Engineer: What is the target, and where does the binder sit?

Analyst: It is CsoR, a copper-sensing transcriptional repressor from cyanobacteria. The site is a largely helical surface near its C-terminus, where leucines and other nonpolar side chains lie among charged ones.

Engineer: The target sequence is: MNGTSKQNEPILSDSNDTKISEPNHNHTHSTHDHVHSEESLRKIVNRLSRIEGHIRGIKSMVQQNTPCPDVLLQIAAVRGAIDKVARIVLDEHLTECVARAAKDGNIDAEMEELKAALDRFLP

The starting binder, a nanobody, is: EVQLVESGGGLVQAGGSLRLSCAASGSISDILLVGWYRQAPGKQRVVVASILYNGNTIYSNSVKGRFTISRDNAKNTVYLQMNSLKPEDTAVYYCWLLTFSKNSYWGQGTQVTVSS

The two are predicted to dock like this:
């Protein structure tokens, strides 16, 4: 037995070829959403990537029997980070809707679209 | 439950200034956005300016650089400072508000008349 009993478990998450690409949330296709800059989308994706890494860290803590209070603290932090991303996405949609209303004057239609977005993002 | 009351309209000469106020009565802690639109006789409604809950402001192209929207949270009041007024700005100006709870509120309007 060659003492190679330690094993490396570095699990790289399987990052297969389908990295994130696209579909913005909701029905952004109806209004040419790439008017928002790619920089803005990159910021959202970067935040989601940090959340993904944070969740992997929580998984390791659980596997190592980290005390429950410490695990719960990290879970609460992830929930806060997800809420922040949802607010950023909503802020961008809200800006688009108001900008369209300011350009074409159709406030009632844009308010209905905003209410529909609130139903999907903020239960 | 919530009522919006506009004030500050009136008659002013071209080039002059007015400040509109929109005061909200009642408890509003979940405002998503608040803004102003206007309607001239025989014309469609036009959104003039809005301020979002995160503080961002949006203006129609016809008023950019001349109008400024601001909010005083302590007084539950939104202002529209209108400078360099033109006869084309003559309209009834309405305050409007949407909450995260999907309630929408509209004021009764205040007349702005800009004489040439």
């Amino acid at each position: 037995m060659n003492g190679t009993s330690k094993q490396n478990e570095p699990i790289l998450s399987d990052s297969n070829d389908t990295k994130i690409s696209e579909p913005n949330h909701n029905h952004t296709h109806s209004t040419h959403d790439h008017v928002h800059s790619e920089e803005s989308l990159r910021k959202i994706v970067n935040r989601l990537s940090r959340i993904e890494g944070h969740i992997r860290g929580i998984k390791s803590m659980v596997q190592q029997n980290t005390p429950c209070p410490d695990v719960l603290l990290q879970i609460a932090a992830v929930r806060g980070a997800i809420d922040k991303v949802a607010r950023i996405v909503l802020d961008e949609h809200l800006t688009e809707c108001v900008a369209r209303a300011a350009k074409d004057g159709n406030i009632d239609a844009e308010m209905e679209e905003l209410k529909a977005a609130l139903d999907r993002f903020l239960p | 439950e919530v009522q919006l009351v506009e004030s500050g309209g009136g008659l002013v000469q071209a080039g002059g200034s007015l400040r509109l106020s929109c005061a909200a009565s009642g408890s509003i802690s979940d405002i998503l956005l608040v803004g102003w639109y206007r309607q001239a006789p025989g014309k469609q409604r036009v959104v003039v300016a809005s301020i979002l809950y995160n503080g961002n402001t949006i203006y129609s192209n016809s008023v950019k650089g001349r109008f400024t929207i601001s909010r005083d949270n302590a007084k539950n009041t939104v202002y529209l400072q209108m400078n360099s007024l033109k006869p084309e700005d003559t309209a009834v100006y309405y305050c409007w508000l949407l909450t995260f709870s999907k309630n929408s509120y509209w004021g009764q309007g205040t007349q702005v008349t800009v004489s040439s």

Analyst: Numbering runs sequentially along each chain, without an antibody scheme. All structures and outcomes here are computed, with designs scored at their predicted interface rather than measured. Each variant is compared with the incumbent, the best design so far.

Engineer: What happens with Leu32Phe, in the binder's CDR1?

Analyst: It is inferior by the score. Leu32 rests against the target's Leu94 and Leu118. Phenylalanine keeps the nonpolar character but adds bulk, which may not fit these surroundings. The variant has no reliable pose to show whether that is so.

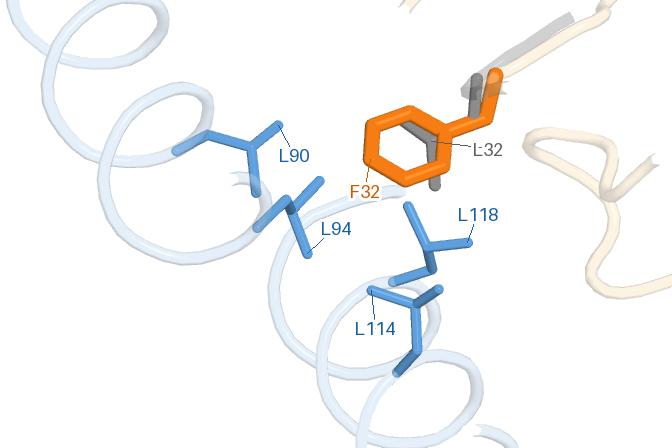
Leu32Phe near the target's Leu94 and Leu118, with the old side chain gray, the new one orange and target residues blue. In every panel, a dashed line is a polar contact in that particular model; the discussion ignores those that don't recur across predictions.

Engineer: And Leu32Asn + Tyr53Phe?

Analyst: That pair is far inferior by the score. In CDR2, Tyr53 lies against the target's Arg87, Asp91 and Leu94 and hydrogen-bonds to Asp91. Phenylalanine lacks its hydroxyl, while Asn32 brings a polar amide to a leucine patch. Either could hurt, and the new placement is uncertain.

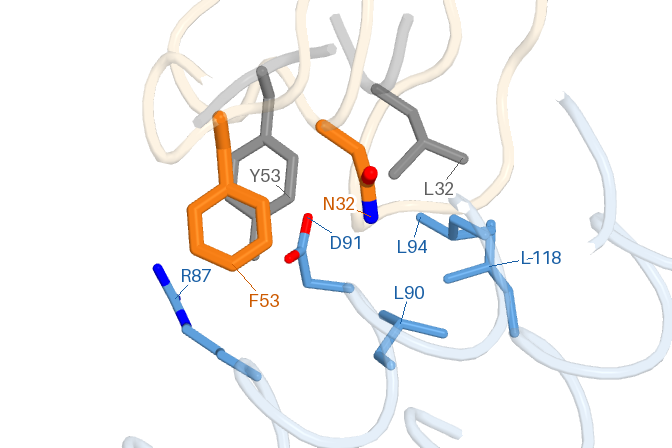
Leu32Asn + Tyr53Phe, with the target's Arg87, Asp91, Leu94 and Leu118.

Engineer: How does Leu52Phe + Ser104His fare?

Analyst: By the score, it is inferior. Leu52 in CDR2 touches the target's Leu94, and Ser104 in CDR3 only grazes its Met111 and Lys115. Both swaps introduce rings, so crowding is possible, but no dependable pose shows which matters.

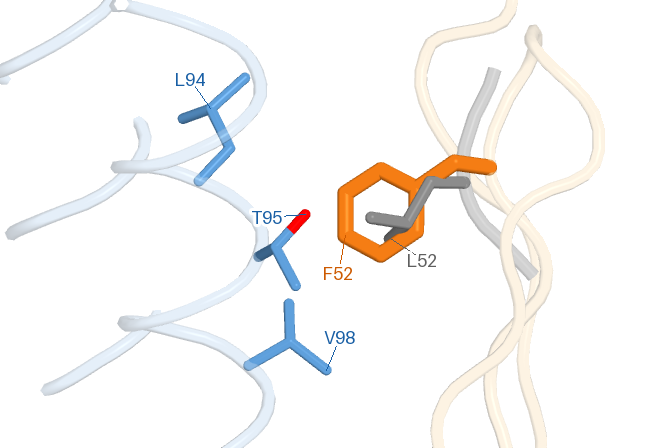
Leu52Phe beside the target's Leu94, Thr95 and Val98.

Engineer: What about Ile58Thr, in CDR2?

Analyst: This variant is inferior by the score. Ile58 covers the target's Thr95 and Val98. Threonine is similarly branched but smaller and more polar, so it probably covers them less well, though its contacts cannot be modelled confidently.

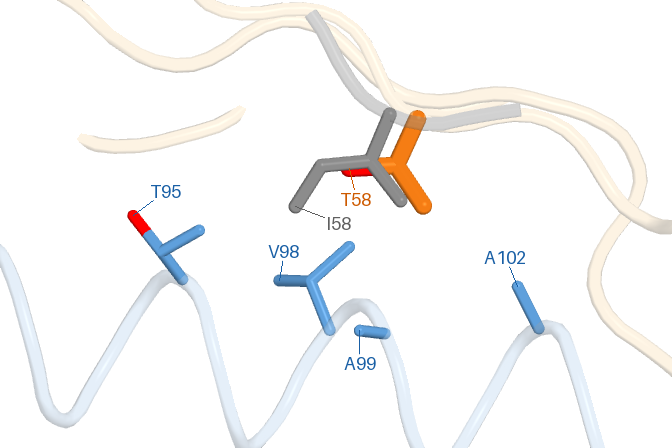
Ile58Thr with the target's Thr95, Val98, Ala99 and Ala102.

Engineer: Suppose we take Ile58Phe + Lys102Gln.

Analyst: The result is far inferior by the score. Lys102 in CDR3 lies along the target's Lys115 and Leu118 and forms a salt bridge with its Asp119. Neutral glutamine cannot keep that charge pairing, and Phe58 changes the shape presented to Val98. The pose is uncertain and the two effects cannot be separated.

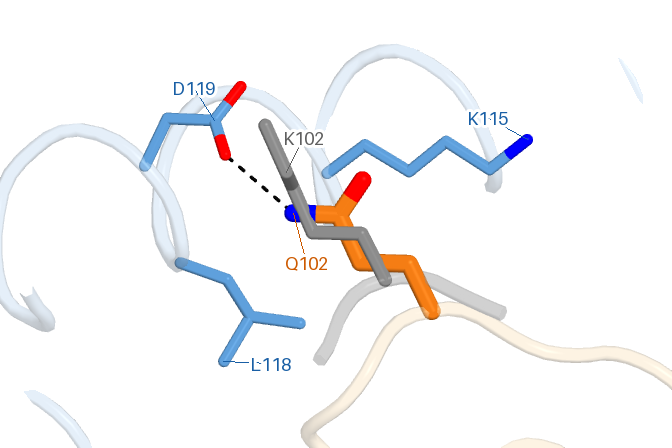
Lys102Gln with the target's Lys115, Leu118 and Asp119.

Engineer: Where does Leu33Val + Lys102Arg land?

Analyst: It is superior by the score and becomes the incumbent. Val33 in CDR1 keeps leucine's contact with the target's Leu94. Arg102 retains the Asp119 salt bridge and adds a hydrogen bond to the backbone of Leu118, which suits its broad group of hydrogen-bond donors. The binder's Leu52 also gains the target's Val98, and Ser60 replaces Val47 against the target's Ala102. The added bond may help, but neither swap is tested alone.

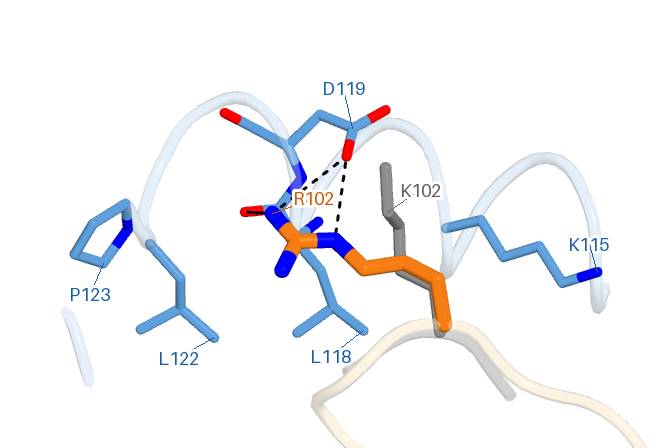
Lys102Arg with the target's Lys115, Leu118, Asp119, Leu122 and Pro123.

Engineer: From there, what does Trp96Leu + Arg102His do?

Analyst: It is inferior by the score, and by a wide margin. Trp96 in CDR3 spreads its large ring over the target's Ile107 and Met111, and leucine offers less surface. Histidine is shorter than arginine and mostly uncharged, a poor substitute opposite Asp119. Both losses are plausible, but no trustworthy pose confirms them.

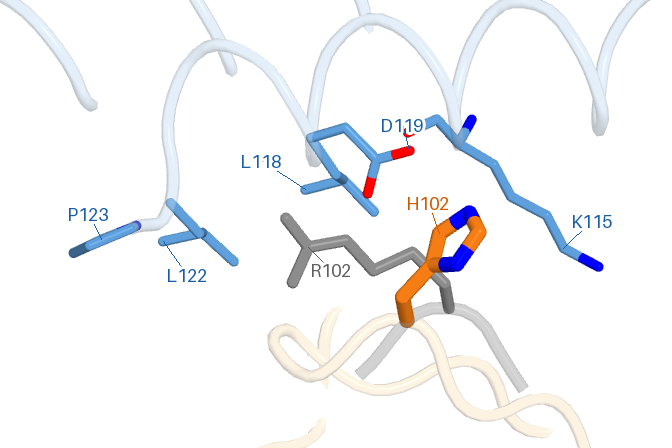
Arg102His with the target's Lys115, Leu118, Asp119 and Leu122.

Engineer: How about Leu32Asn + Ile58Val?

Analyst: This one is far inferior by the score. Asn32 hardly reaches the target's Leu94 and Leu118, while Val58 keeps Val98 but trades Thr95 for Ala99. The binder's Val33 and Tyr53 also lose Leu94, despite gains elsewhere on the target's Ala102, Leu118 and Leu122. Uncovering Leu94 looks costly, though either swap could contribute.

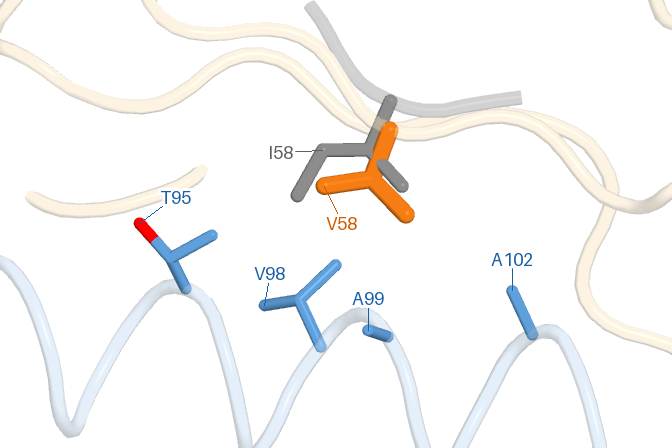
Ile58Val with the target's Thr95, Val98, Ala99 and Ala102.

Engineer: What comes of Asn54His + Phe100Lys?

Analyst: A design that is far inferior by the score. Asn54 in CDR2 only brushes the target's Asp91 in the incumbent, while Phe100 in CDR3 sits against its Leu122. Putting a charge by that leucine is the likelier problem, but without a credible pose His54 cannot be ruled out.

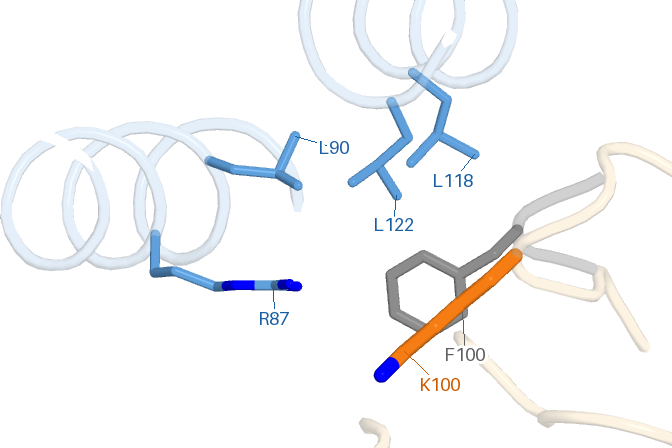
Phe100Lys with the target's Arg87, Leu90, Leu118 and Leu122.

Engineer: And Leu52Pro + Arg102Lys?

Analyst: By the score, it is far inferior. Leu52 now touches the target's Leu94, Thr95 and Val98, whereas proline keeps only Leu94 and may constrain CDR2. Lys102 preserves the Asp119 salt bridge but loses the hydrogen bond to Leu118's backbone. Each swap gives something up, so they may share the cost.

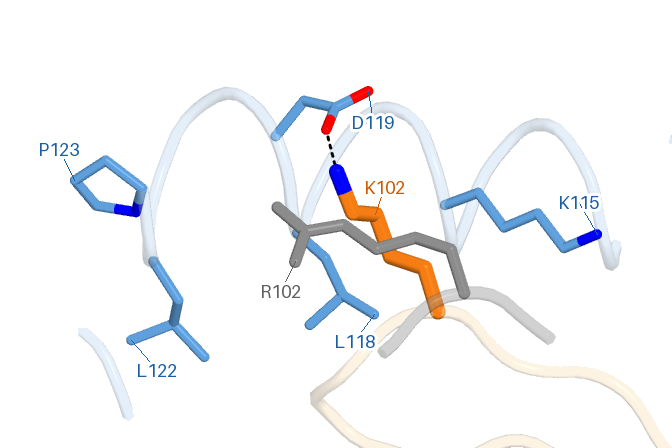
Arg102Lys with the target's Lys115, Leu118, Asp119 and Leu122.

Engineer: What does Tyr53Pro do by itself?

Analyst: It leaves the design far inferior by the score. Proline has neither tyrosine's reach across the target's Arg87 and Leu94 nor a hydroxyl for Asp91. The pose is unresolved, so lost contacts and a distorted loop both remain possible explanations.

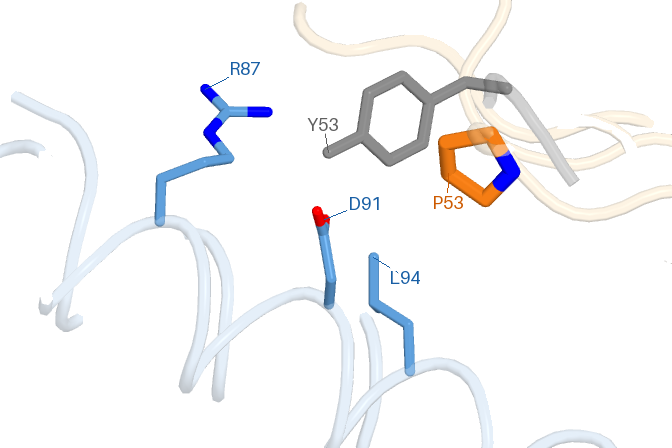
Tyr53Pro with the target's Arg87, Asp91 and Leu94.

Engineer: How does Ile58Gly compare?

Analyst: It is far inferior by the score, with no confident placement. Glycine removes the side chain covering the target's Thr95 and Val98 and makes the backbone more flexible. Taken with the threonine result, this suggests the position needs nonpolar bulk.

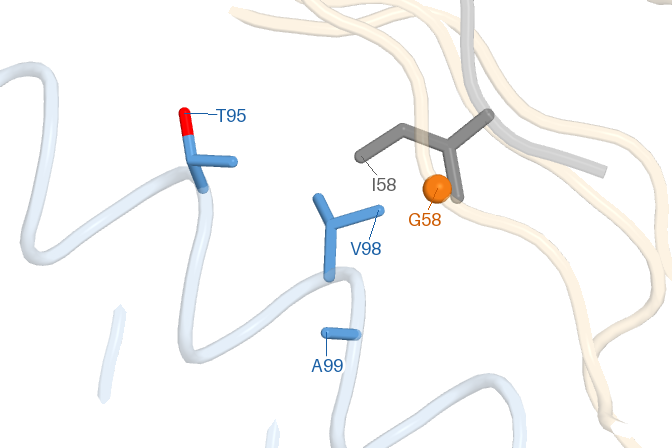
Ile58Gly with the target's Thr95, Val98 and Ala99.

Engineer: What is the effect of Phe100Tyr?

Analyst: The variant is far inferior by the score, although it adds only a hydroxyl to the ring touching the target's Leu122. That group may lack room or a hydrogen-bond partner. With no reliable pose, the contacts do not explain a drop this large.

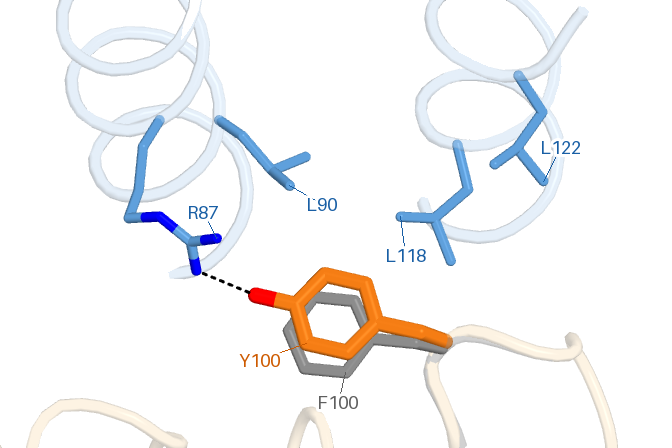
Phe100Tyr with the target's Arg87, Leu90, Leu118 and Leu122.

Engineer: What about Leu32Phe + Leu52Gln?

Analyst: This pair is superior by the score, making it the new incumbent. Phe32 keeps the target's Leu94 and Leu118 and reaches Leu90. Gln52 gives up packing against Thr95 and Val98, but stays on Leu94 and hydrogen-bonds to Thr95. The binder's Tyr53 gains a hydrogen bond to the target's Arg87, and Val47 regains Ala102 and forms a backbone-to-backbone hydrogen bond with Ala101. Since Leu32Phe alone is inferior in the starting design, the ring's value seems to depend on context, perhaps Gln52 or the inherited Val33 and Arg102.

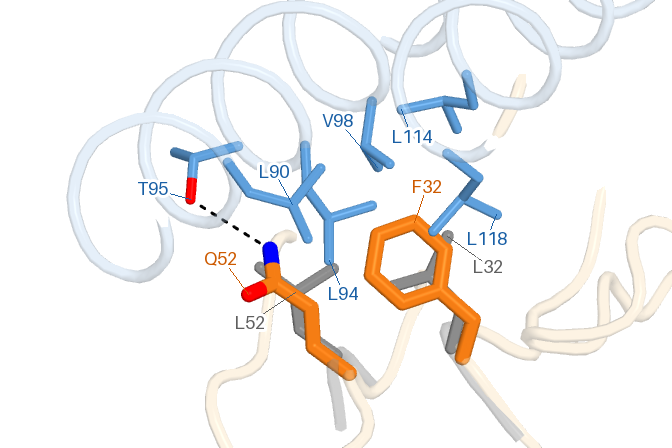
Leu32Phe + Leu52Gln with the target's Leu90, Leu94, Thr95, Val98, Leu114 and Leu118.

Engineer: On that design, how does Ser104Leu do?

Analyst: It is superior by the score and takes over as incumbent. Ser104 hydrogen-bonds to the target's Lys115 at this stage, and leucine exchanges that bond for contact with Met111. The binder's framework Trp106 shifts from Met111 to Asp108. Covering methionine with a nonpolar side chain seems worth more than a polar bond that water could replace.

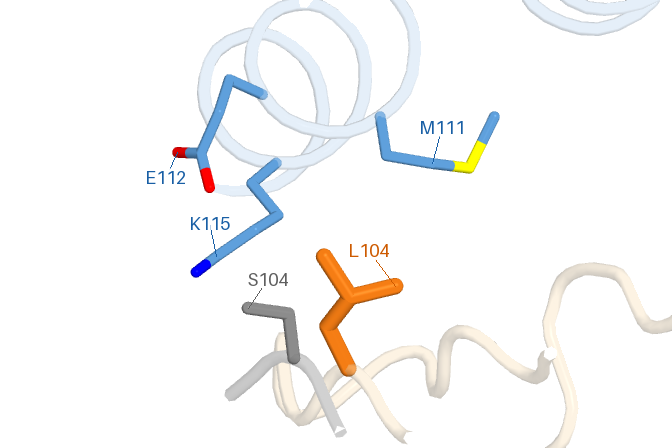
Ser104Leu with the target's Met111, Glu112 and Lys115.

Engineer: And Leu98Phe + Leu104Met?

Analyst: That is inferior by the score, so the incumbent stays. In CDR3, Phe98 keeps leucine's contacts with the target's Met111, Leu114 and Lys115 and adds Leu118. Met104 adds Ile107 to Met111, and Asn54 gains a hydrogen bond to Asp91. However, the binder's Tyr37 and Trp106 lose Ile107, and Arg102 no longer packs against Asp119. The new side chains may gain their contacts by displacing useful neighbors.

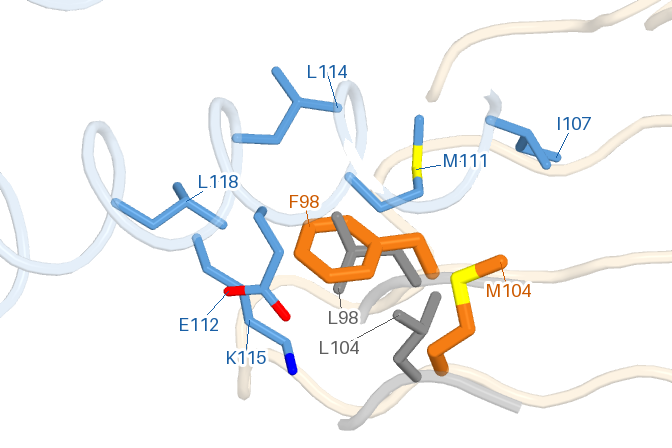
Leu98Phe + Leu104Met with the target's Ile107, Met111, Leu114, Lys115 and Leu118.

Engineer: Which design is best overall?

Analyst: The one carrying Leu32Phe + Leu33Val + Leu52Gln + Lys102Arg + Ser104Leu. It is far superior to the start by the score, and its predicted interface is moderately confident. Its sequence is: EVQLVESGGGLVQAGGSLRLSCAASGSISDIFVVGWYRQAPGKQRVVVASIQYNGNTIYSNSVKGRFTISRDNAKNTVYLQMNSLKPEDTAVYYCWLLTFSRNLYWGQGTQVTVSS

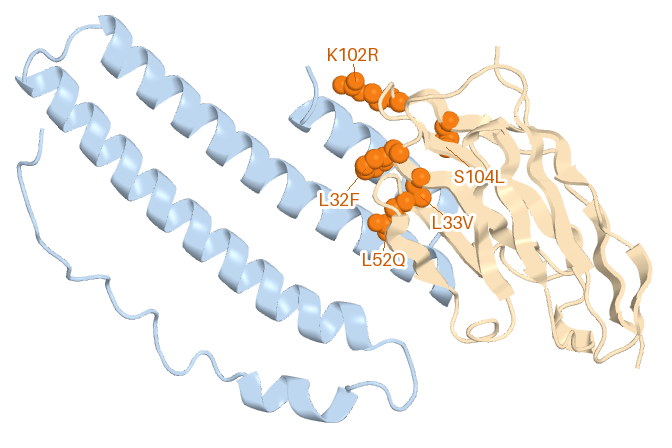
The whole final complex, with the target pale blue, the binder pale orange and side chains that differ from the start as orange spheres.

Engineer: So what does this target want from a binder?

Analyst: The predictions favor broad nonpolar coverage. The binder's Phe32 and Val33 meet the target's leucines around Leu94, Ile58 covers Val98, and Phe100 meets Leu118 and Leu122. Trp96, Leu98 and Leu104 gather around Met111, while framework residues Tyr37, Val47 and Trp106 cover Ile107.

They also favor polar groups with specific partners: the binder's Gln52 with Thr95, Tyr53 with Asp91, and Arg102 with Asp119 and the backbones of Leu118 and Leu122. The framework adds a salt bridge from Arg45 to the target's Asp108. Support for Phe32, Val33, Gln52 and Arg102 comes from paired swaps, so they are best kept together.

On the binder, the predictions argue most directly against threonine or glycine at 58, proline at 53 and tyrosine at 100. Paired swaps also caution against asparagine at 32, losing the positive charge at 102, and adding bulk in CDR3 at the expense of existing contacts.